# Nanobody design against PA3033

The target is glutaredoxin-like domain-containing protein PA3033 from Actinomycetota.

Target sequence: MLRRRPRPSSVVLLTRAGCTLCAAAEPVVARAAADAGVPLEVRDVDADPADRARWTDKVPVVLLDGVEHAYWQVDERVLRRALRV

Starting nanobody binder, numbered sequentially along the chain: QVQLQESGGGLVQSGGSLRLSCAASRNVSSIYLMGWYRQAPGNQRELVASIFDNGYIYYVDSVKGRFTISRDIAENTVYLQMNSLNPEDTAVYYCKGVILISGKPIPYWGKGTQVTVSS

All structures and binding changes here come from a computational model that evaluates predicted interfaces; none is measured.

## CDR3 and CDR2

Problem: Binder residue I99, in CDR3, has no stable contact with the target. What does I99L do?

Solution: Predicted affinity is much lower. L99 makes no stable contact either, but binder L47 loses its packing against target R31, and binder K96 its hydrogen bond to the target D35 backbone. Different side-chain branching may reshape the loop.

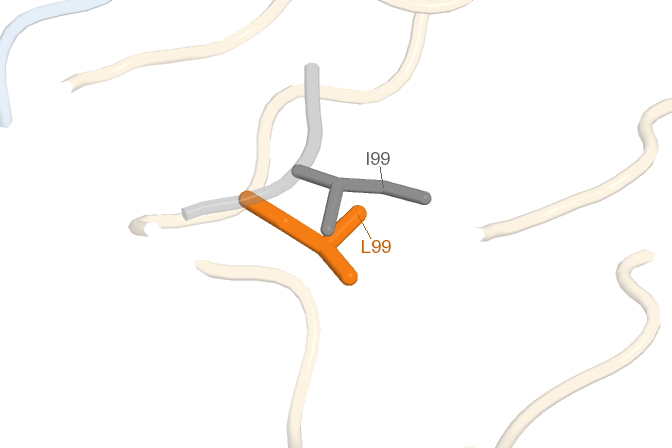
I99L is shown with the old side chain gray and the new orange; target residues, blue in close-ups, are too distant to appear. Throughout, dashed lines are the polar contacts of just the one model drawn; the text goes by what most predictions agree on, which may be fewer bonds.

Problem: Binder S50, in CDR2, only grazes target A34. How does S50F fare?

Solution: It is predicted to be severely damaging, and the model cannot place the binder reliably. A phenyl ring probably needs more room than the target helix leaves here.

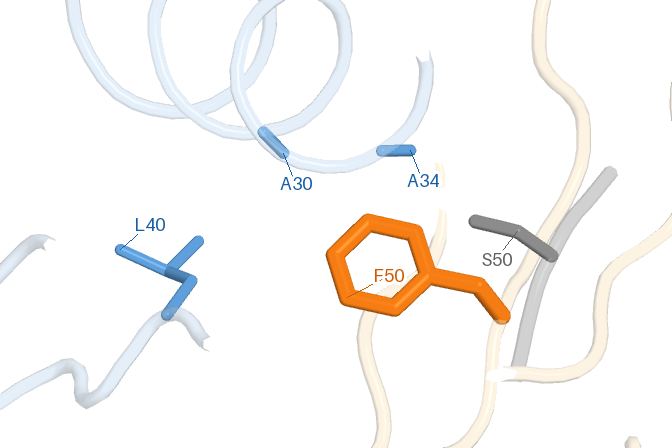
S50F is shown with target A30, A34 and L40.

Problem: Neither binder I57 in CDR2 nor I101 in CDR3 consistently touches the target. What follows from I57T plus I101V?

Solution: The variant greatly underperforms in silico. Neither new residue gains a stable contact, but the pose shifts, removing the packing of binder L47 against target R31 and binder Y56 against target A30. The effect seems indirect and could stem from either mutation.

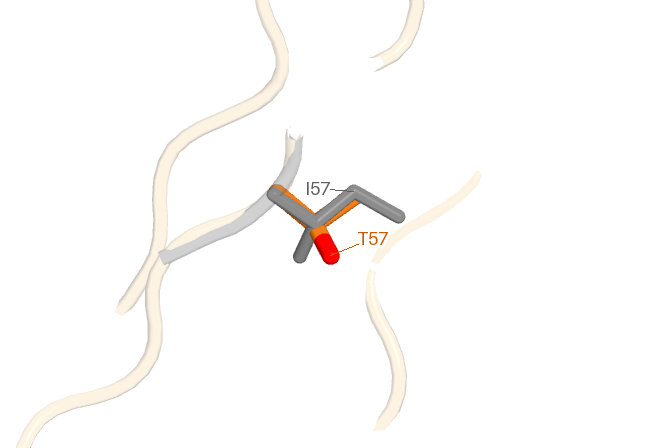
I57T is shown in superimposed designs, with no target residue nearby.

Problem: Binder F52 rests against target A33, A34 and L40. Binder Y56 hydrogen-bonds to target E26 and packs against E26, A30, L40 and V42, while K96 in CDR3 bonds to the target D35 backbone. What do F52Q, Y56D and K96I do together?

Solution: They are predicted to impair binding severely, leaving no reliable pose. Plausible causes include losing two rings from a largely nonpolar patch, placing a negative charge near target E26, and removing a hydrogen-bond donor.

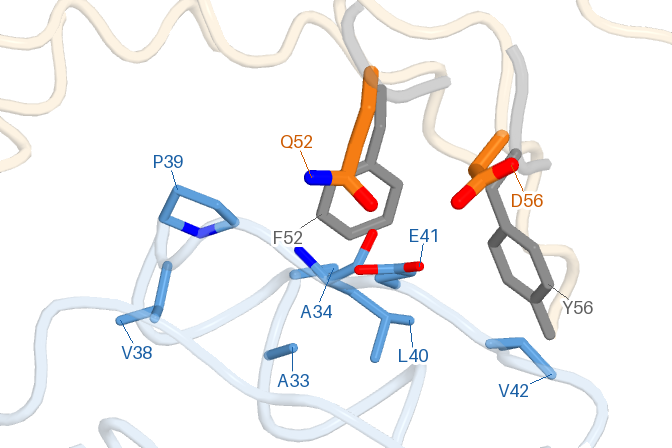
F52Q and Y56D are overlaid on the earlier pose beside target A33, A34 and V38 through V42.

## CDR1 and the neighboring aromatic residues

Problem: Binder Y32, in CDR1, lies against target P39, and binder Y56 bonds to target E26 while covering the adjacent patch. How does Y32M with Y56F compare with the starting design?

Solution: Predicted affinity is far lower. Binder M32 still meets target P39, and F56 meets target E26, L40 and V42, but the hydrogen bond and A30 contact disappear. Binder L33 also loses target A34. The missing tyrosine hydroxyl is a likely contributor, though this pair does not isolate it.

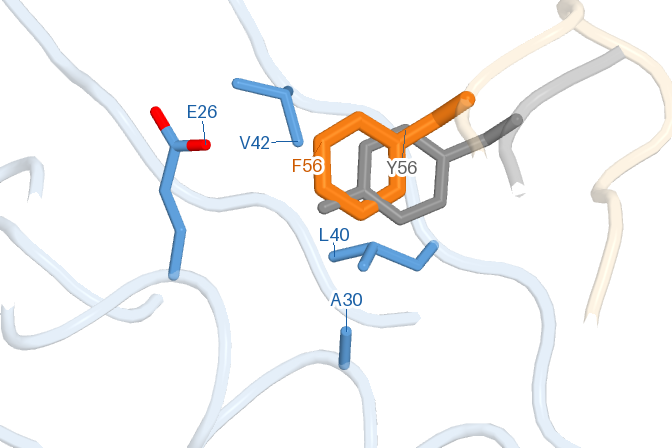
Y56F is shown with target E26, A30, L40 and V42.

Problem: Binder L33, in CDR1, contacts target A34 and G37, where a helix gives way to a loop. What is the effect of L33F?

Solution: The variant underperforms in silico. It docks differently, with binder F33 against target D57. The phenyl ring may be too bulky for the original site.

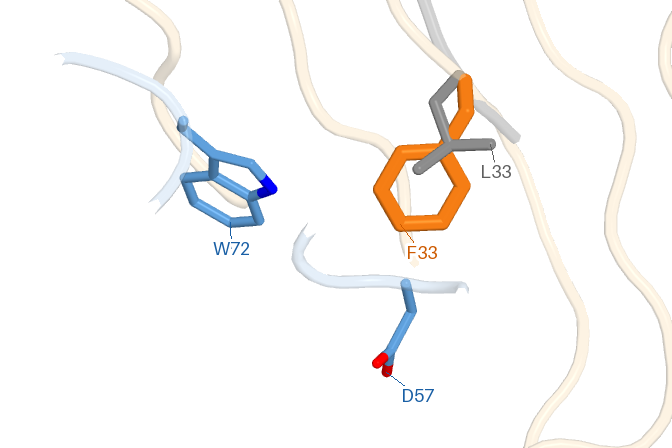
L33F is shown in superimposed designs with target D57 and W72.

Problem: Binder Y58, in CDR2, lies along target helix residues P27, A30 and R31. What happens with Y58K?

Solution: The mutation is predicted to impair binding. The binder adopts another pose, with its K58 against the likewise positive target R52. Lysine probably cannot replace the ring's broad contact, and target R31 might repel it in the original pose.

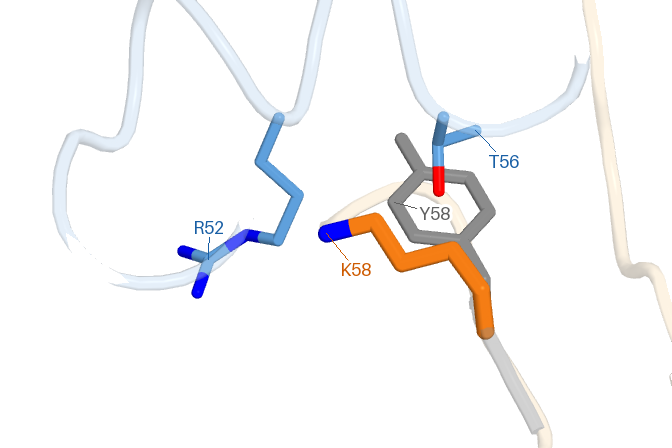
Y58K is shown in superimposed designs with target R52 and T56.

Problem: Binder Y32 touches target P39, binder Y58 covers the target helix, and binder K96 bonds to the target D35 backbone. How does a variant with Y32S, Y58Q and K96W perform?

Solution: It underperforms by a wide margin in silico, with no dependable placement. Losing two aromatic surfaces and swapping lysine for bulky tryptophan may all contribute.

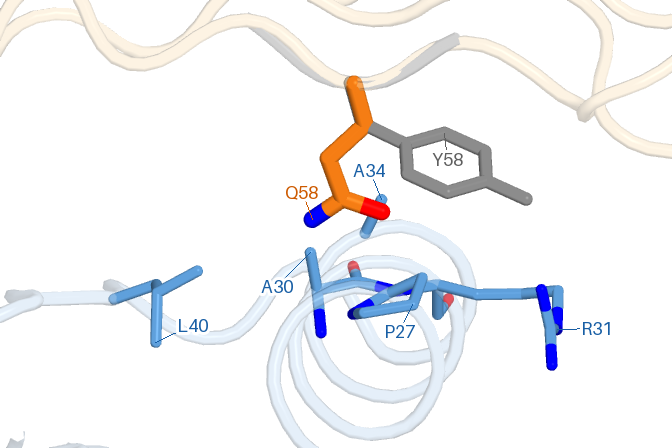
Y58Q is overlaid on the earlier pose beside target P27, A30, R31, A34 and L40.

Problem: Binder L33 sits against target A34 and G37. What does L33H do?

Solution: Predicted affinity is higher, and this variant replaces the start as the best design so far. Binder H33 only brushes target G37, so the contacts do not explain the gain. Histidine, smaller and more polar than phenylalanine, may sit more easily beside the backbone at the helix end.

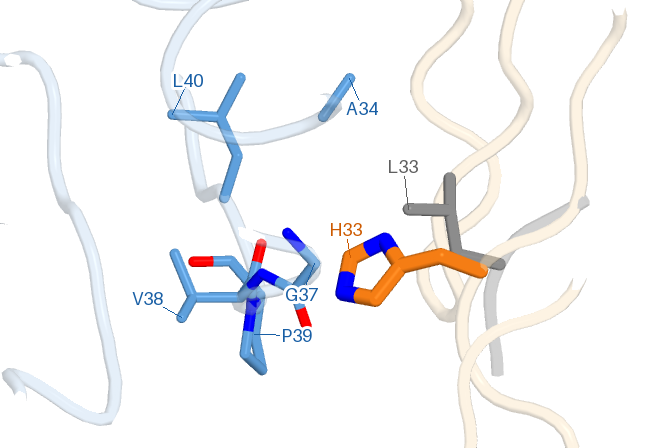
L33H is shown with target A34 and G37 through L40.

## CDR3 alongside CDR1 and CDR2

Problem: Binder K104, in CDR3, has no persistent target contact. What does K104R do in the design carrying H33?

Solution: It is predicted to be tolerated, with essentially no change, and is not kept. Binder R104 comes near target R7, another positive residue, without forming a hydrogen bond.

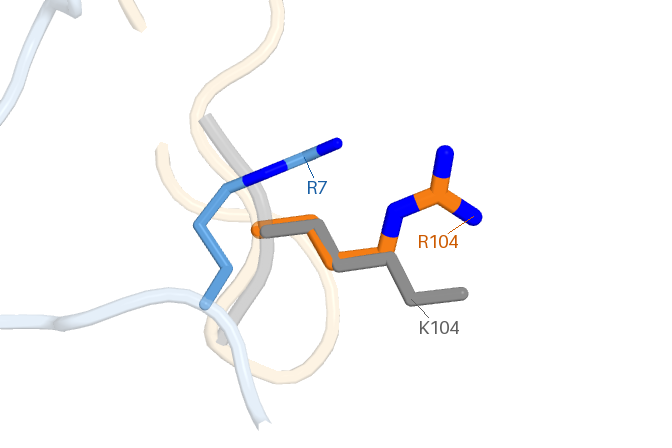
K104R is shown with target R7.

Problem: In the best design so far, binder Y32, K104 and I106 all lack stable target contacts. What results from Y32M in CDR1 with K104R and I106P in CDR3?

Solution: The variant outperforms that design in silico, and all three mutations carry forward. Binder R104 now packs against target R7, S9 and V38, makes a backbone hydrogen bond with R7, and bonds to the backbones of target P8 and L83, despite R7's like charge. Binder M32 and P106 make no stable contacts. Since K104R alone was neutral, a companion mutation probably helps; proline might hold the loop so that arginine can reach these partners.

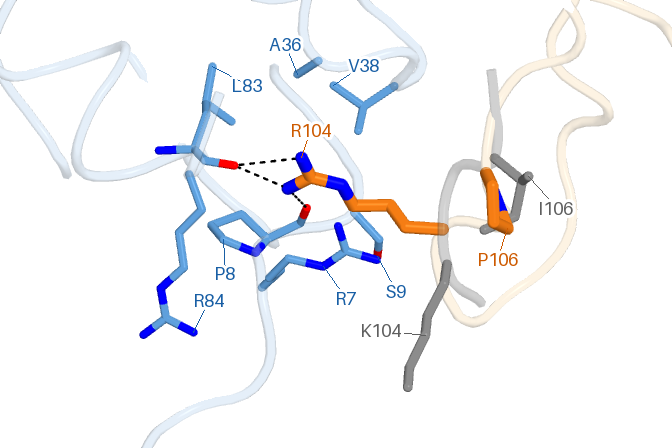
K104R and I106P are shown with target R7, P8, S9, A36, V38, L83 and R84.

Problem: Binder Y58 covers target P27, A30 and R31. In CDR3, V98 meets target G37, and G103 grazes target R7. What do Y58N, V98P and G103N do together?

Solution: The combination is predicted to be highly damaging, and no trustworthy pose emerges. Asparagine at 58 removes a broad packing surface, while adding proline or replacing glycine could distort CDR3. Their separate effects are unknown.

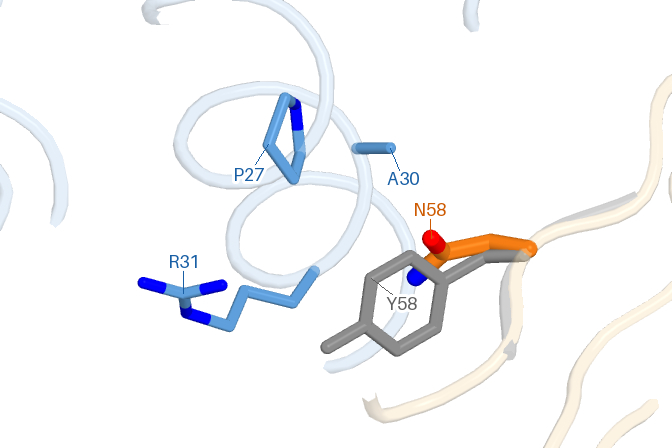
Y58N is overlaid on the earlier pose beside target P27, A30 and R31.

Problem: Binder Y58 makes those same three helix contacts. How does the single mutation Y58P fare?

Solution: Predicted affinity is much lower, and the binder's position becomes uncertain. Proline may disturb the CDR2 backbone, but since lysine also underperforms here, loss of the aromatic ring is a likely common cause.

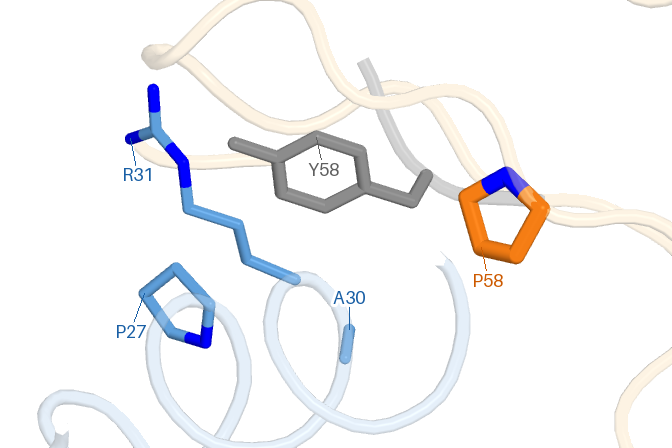
Y58P is shown with target P27, A30 and R31.

Problem: In the best design so far, binder H33 rests against target A34, while binder I99 has no stable contact. What follows from H33I with I99L?

Solution: The pair is predicted to improve binding, and both mutations are kept. Binder I33 packs against target G37, V38 and P39, although binder K96 loses a hydrogen bond to the target A34 backbone. Isoleucine plausibly suits this nonpolar loop, but its contribution is not isolated. Binder L99 still has no stable contact. I99L was very damaging in the starting design, so its effect may depend on the surrounding sequence.

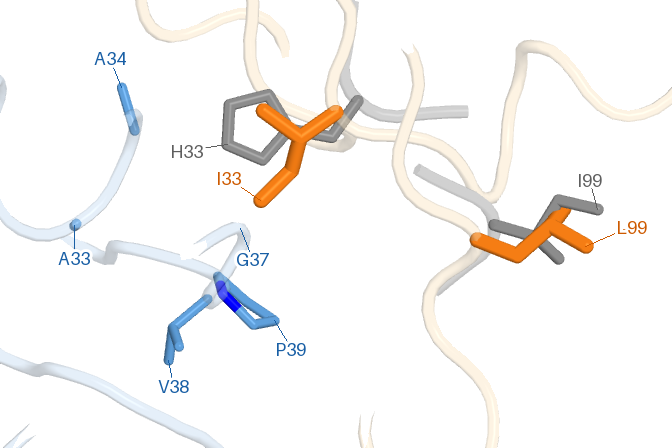
H33I and I99L are shown with target A33, A34, G37, V38 and P39.

Problem: Binder Y56 bonds to target E26, and binder Y58 covers the target helix. Binder R104 lies against target R7 and bonds to the backbones of target P8, A36 and L83. What is the effect of Y56F, Y58Q and R104Y?

Solution: The variant heavily underperforms in silico and cannot be placed with confidence. It gives up a hydroxyl, a packing ring and arginine's hydrogen-bond donors, any of which could account for the decline.

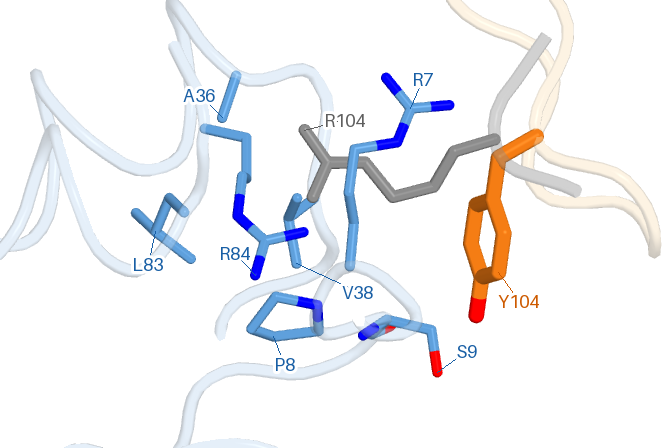
R104Y is overlaid on the earlier pose beside target R7, P8, S9, A36, V38, L83 and R84.

## Position 103 in CDR3

Problem: Binder G103 now has no consistent target contact. What happens with G103Y?

Solution: Predicted affinity is about the same, and glycine stays. Binder Y103 finds no stable partner either, suggesting that its ring lies outside the interface.

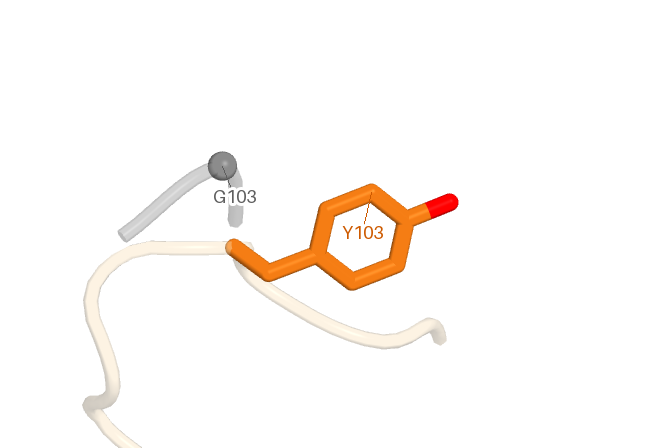
G103Y is shown with no target residue close enough to draw.

Problem: What does G103P do at this same noncontacting binder position?

Solution: It is predicted to be tolerated without benefit and is not adopted. Binder P103 makes no stable contact, while its neighbor R104 gains a hydrogen bond to the target G37 backbone and loses both its packing and its like-charge encounter with target R7. These changes may roughly cancel.

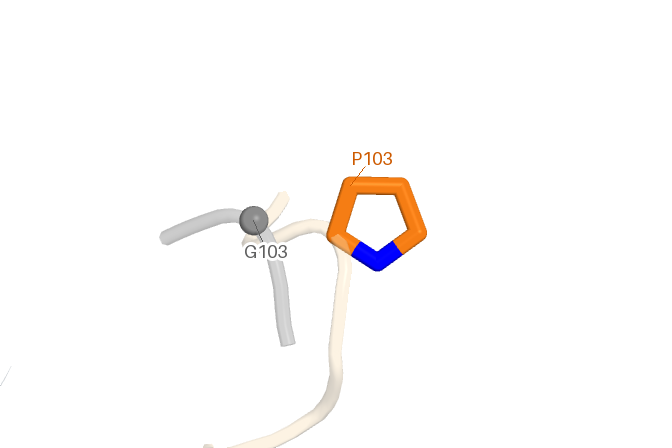
G103P is shown with no target residue nearby.

## The whole interface

The best design overall carries Y32M, L33I, I99L, K104R and I106P, and its predicted affinity is far higher than that of the start.

Final sequence: QVQLQESGGGLVQSGGSLRLSCAASRNVSSIMIMGWYRQAPGNQRELVASIFDNGYIYYVDSVKGRFTISRDIAENTVYLQMNSLNPEDTAVYYCKGVLLISGRPPPYWGKGTQVTVSS

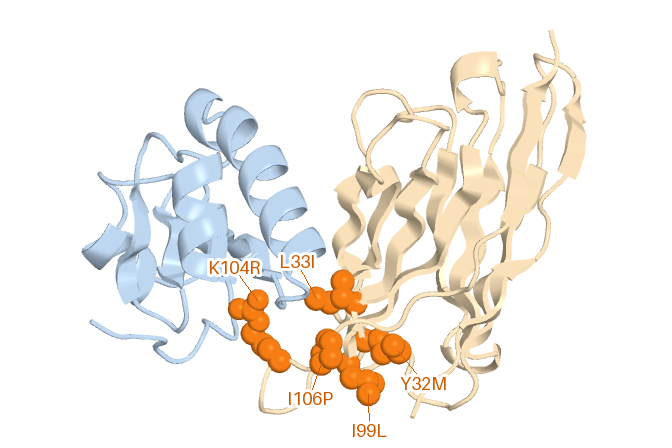
The final complex has the target in pale blue and the binder in pale orange, with side chains that differ from the start as orange spheres.

The predictions favor an aromatic CDR2 across the target's helix and adjacent strand. Binder F52 covers target A33, A34, P39 and L40; binder Y56 combines packing with a hydrogen bond to target E26; and binder Y58 lies over target P27, A30 and R31. The evidence is most direct for Y58, the only one of these mutated alone.

Around this core, the favored design keeps hydrogen bonds from binder Y37 to target D35, and from binder K96 and N54 to the backbones of target D35 and L40, respectively. Binder L47 packs against target R31. Aliphatic side chains at binder positions 33, 98 and 100 cover the target loop from G37 to P39. Arginine at binder position 104 reaches the backbones of target P8, A36 and L83, apparently only with suitable accompanying mutations.

The predictions disfavor phenylalanine at binder positions 33 and 50, replacement of Y58, and combinations that remove the Y56 hydroxyl or K96. Binder position 103 tolerates very different side chains, but even conservative mutations at other noncontacting loop positions can sharply lower predicted affinity.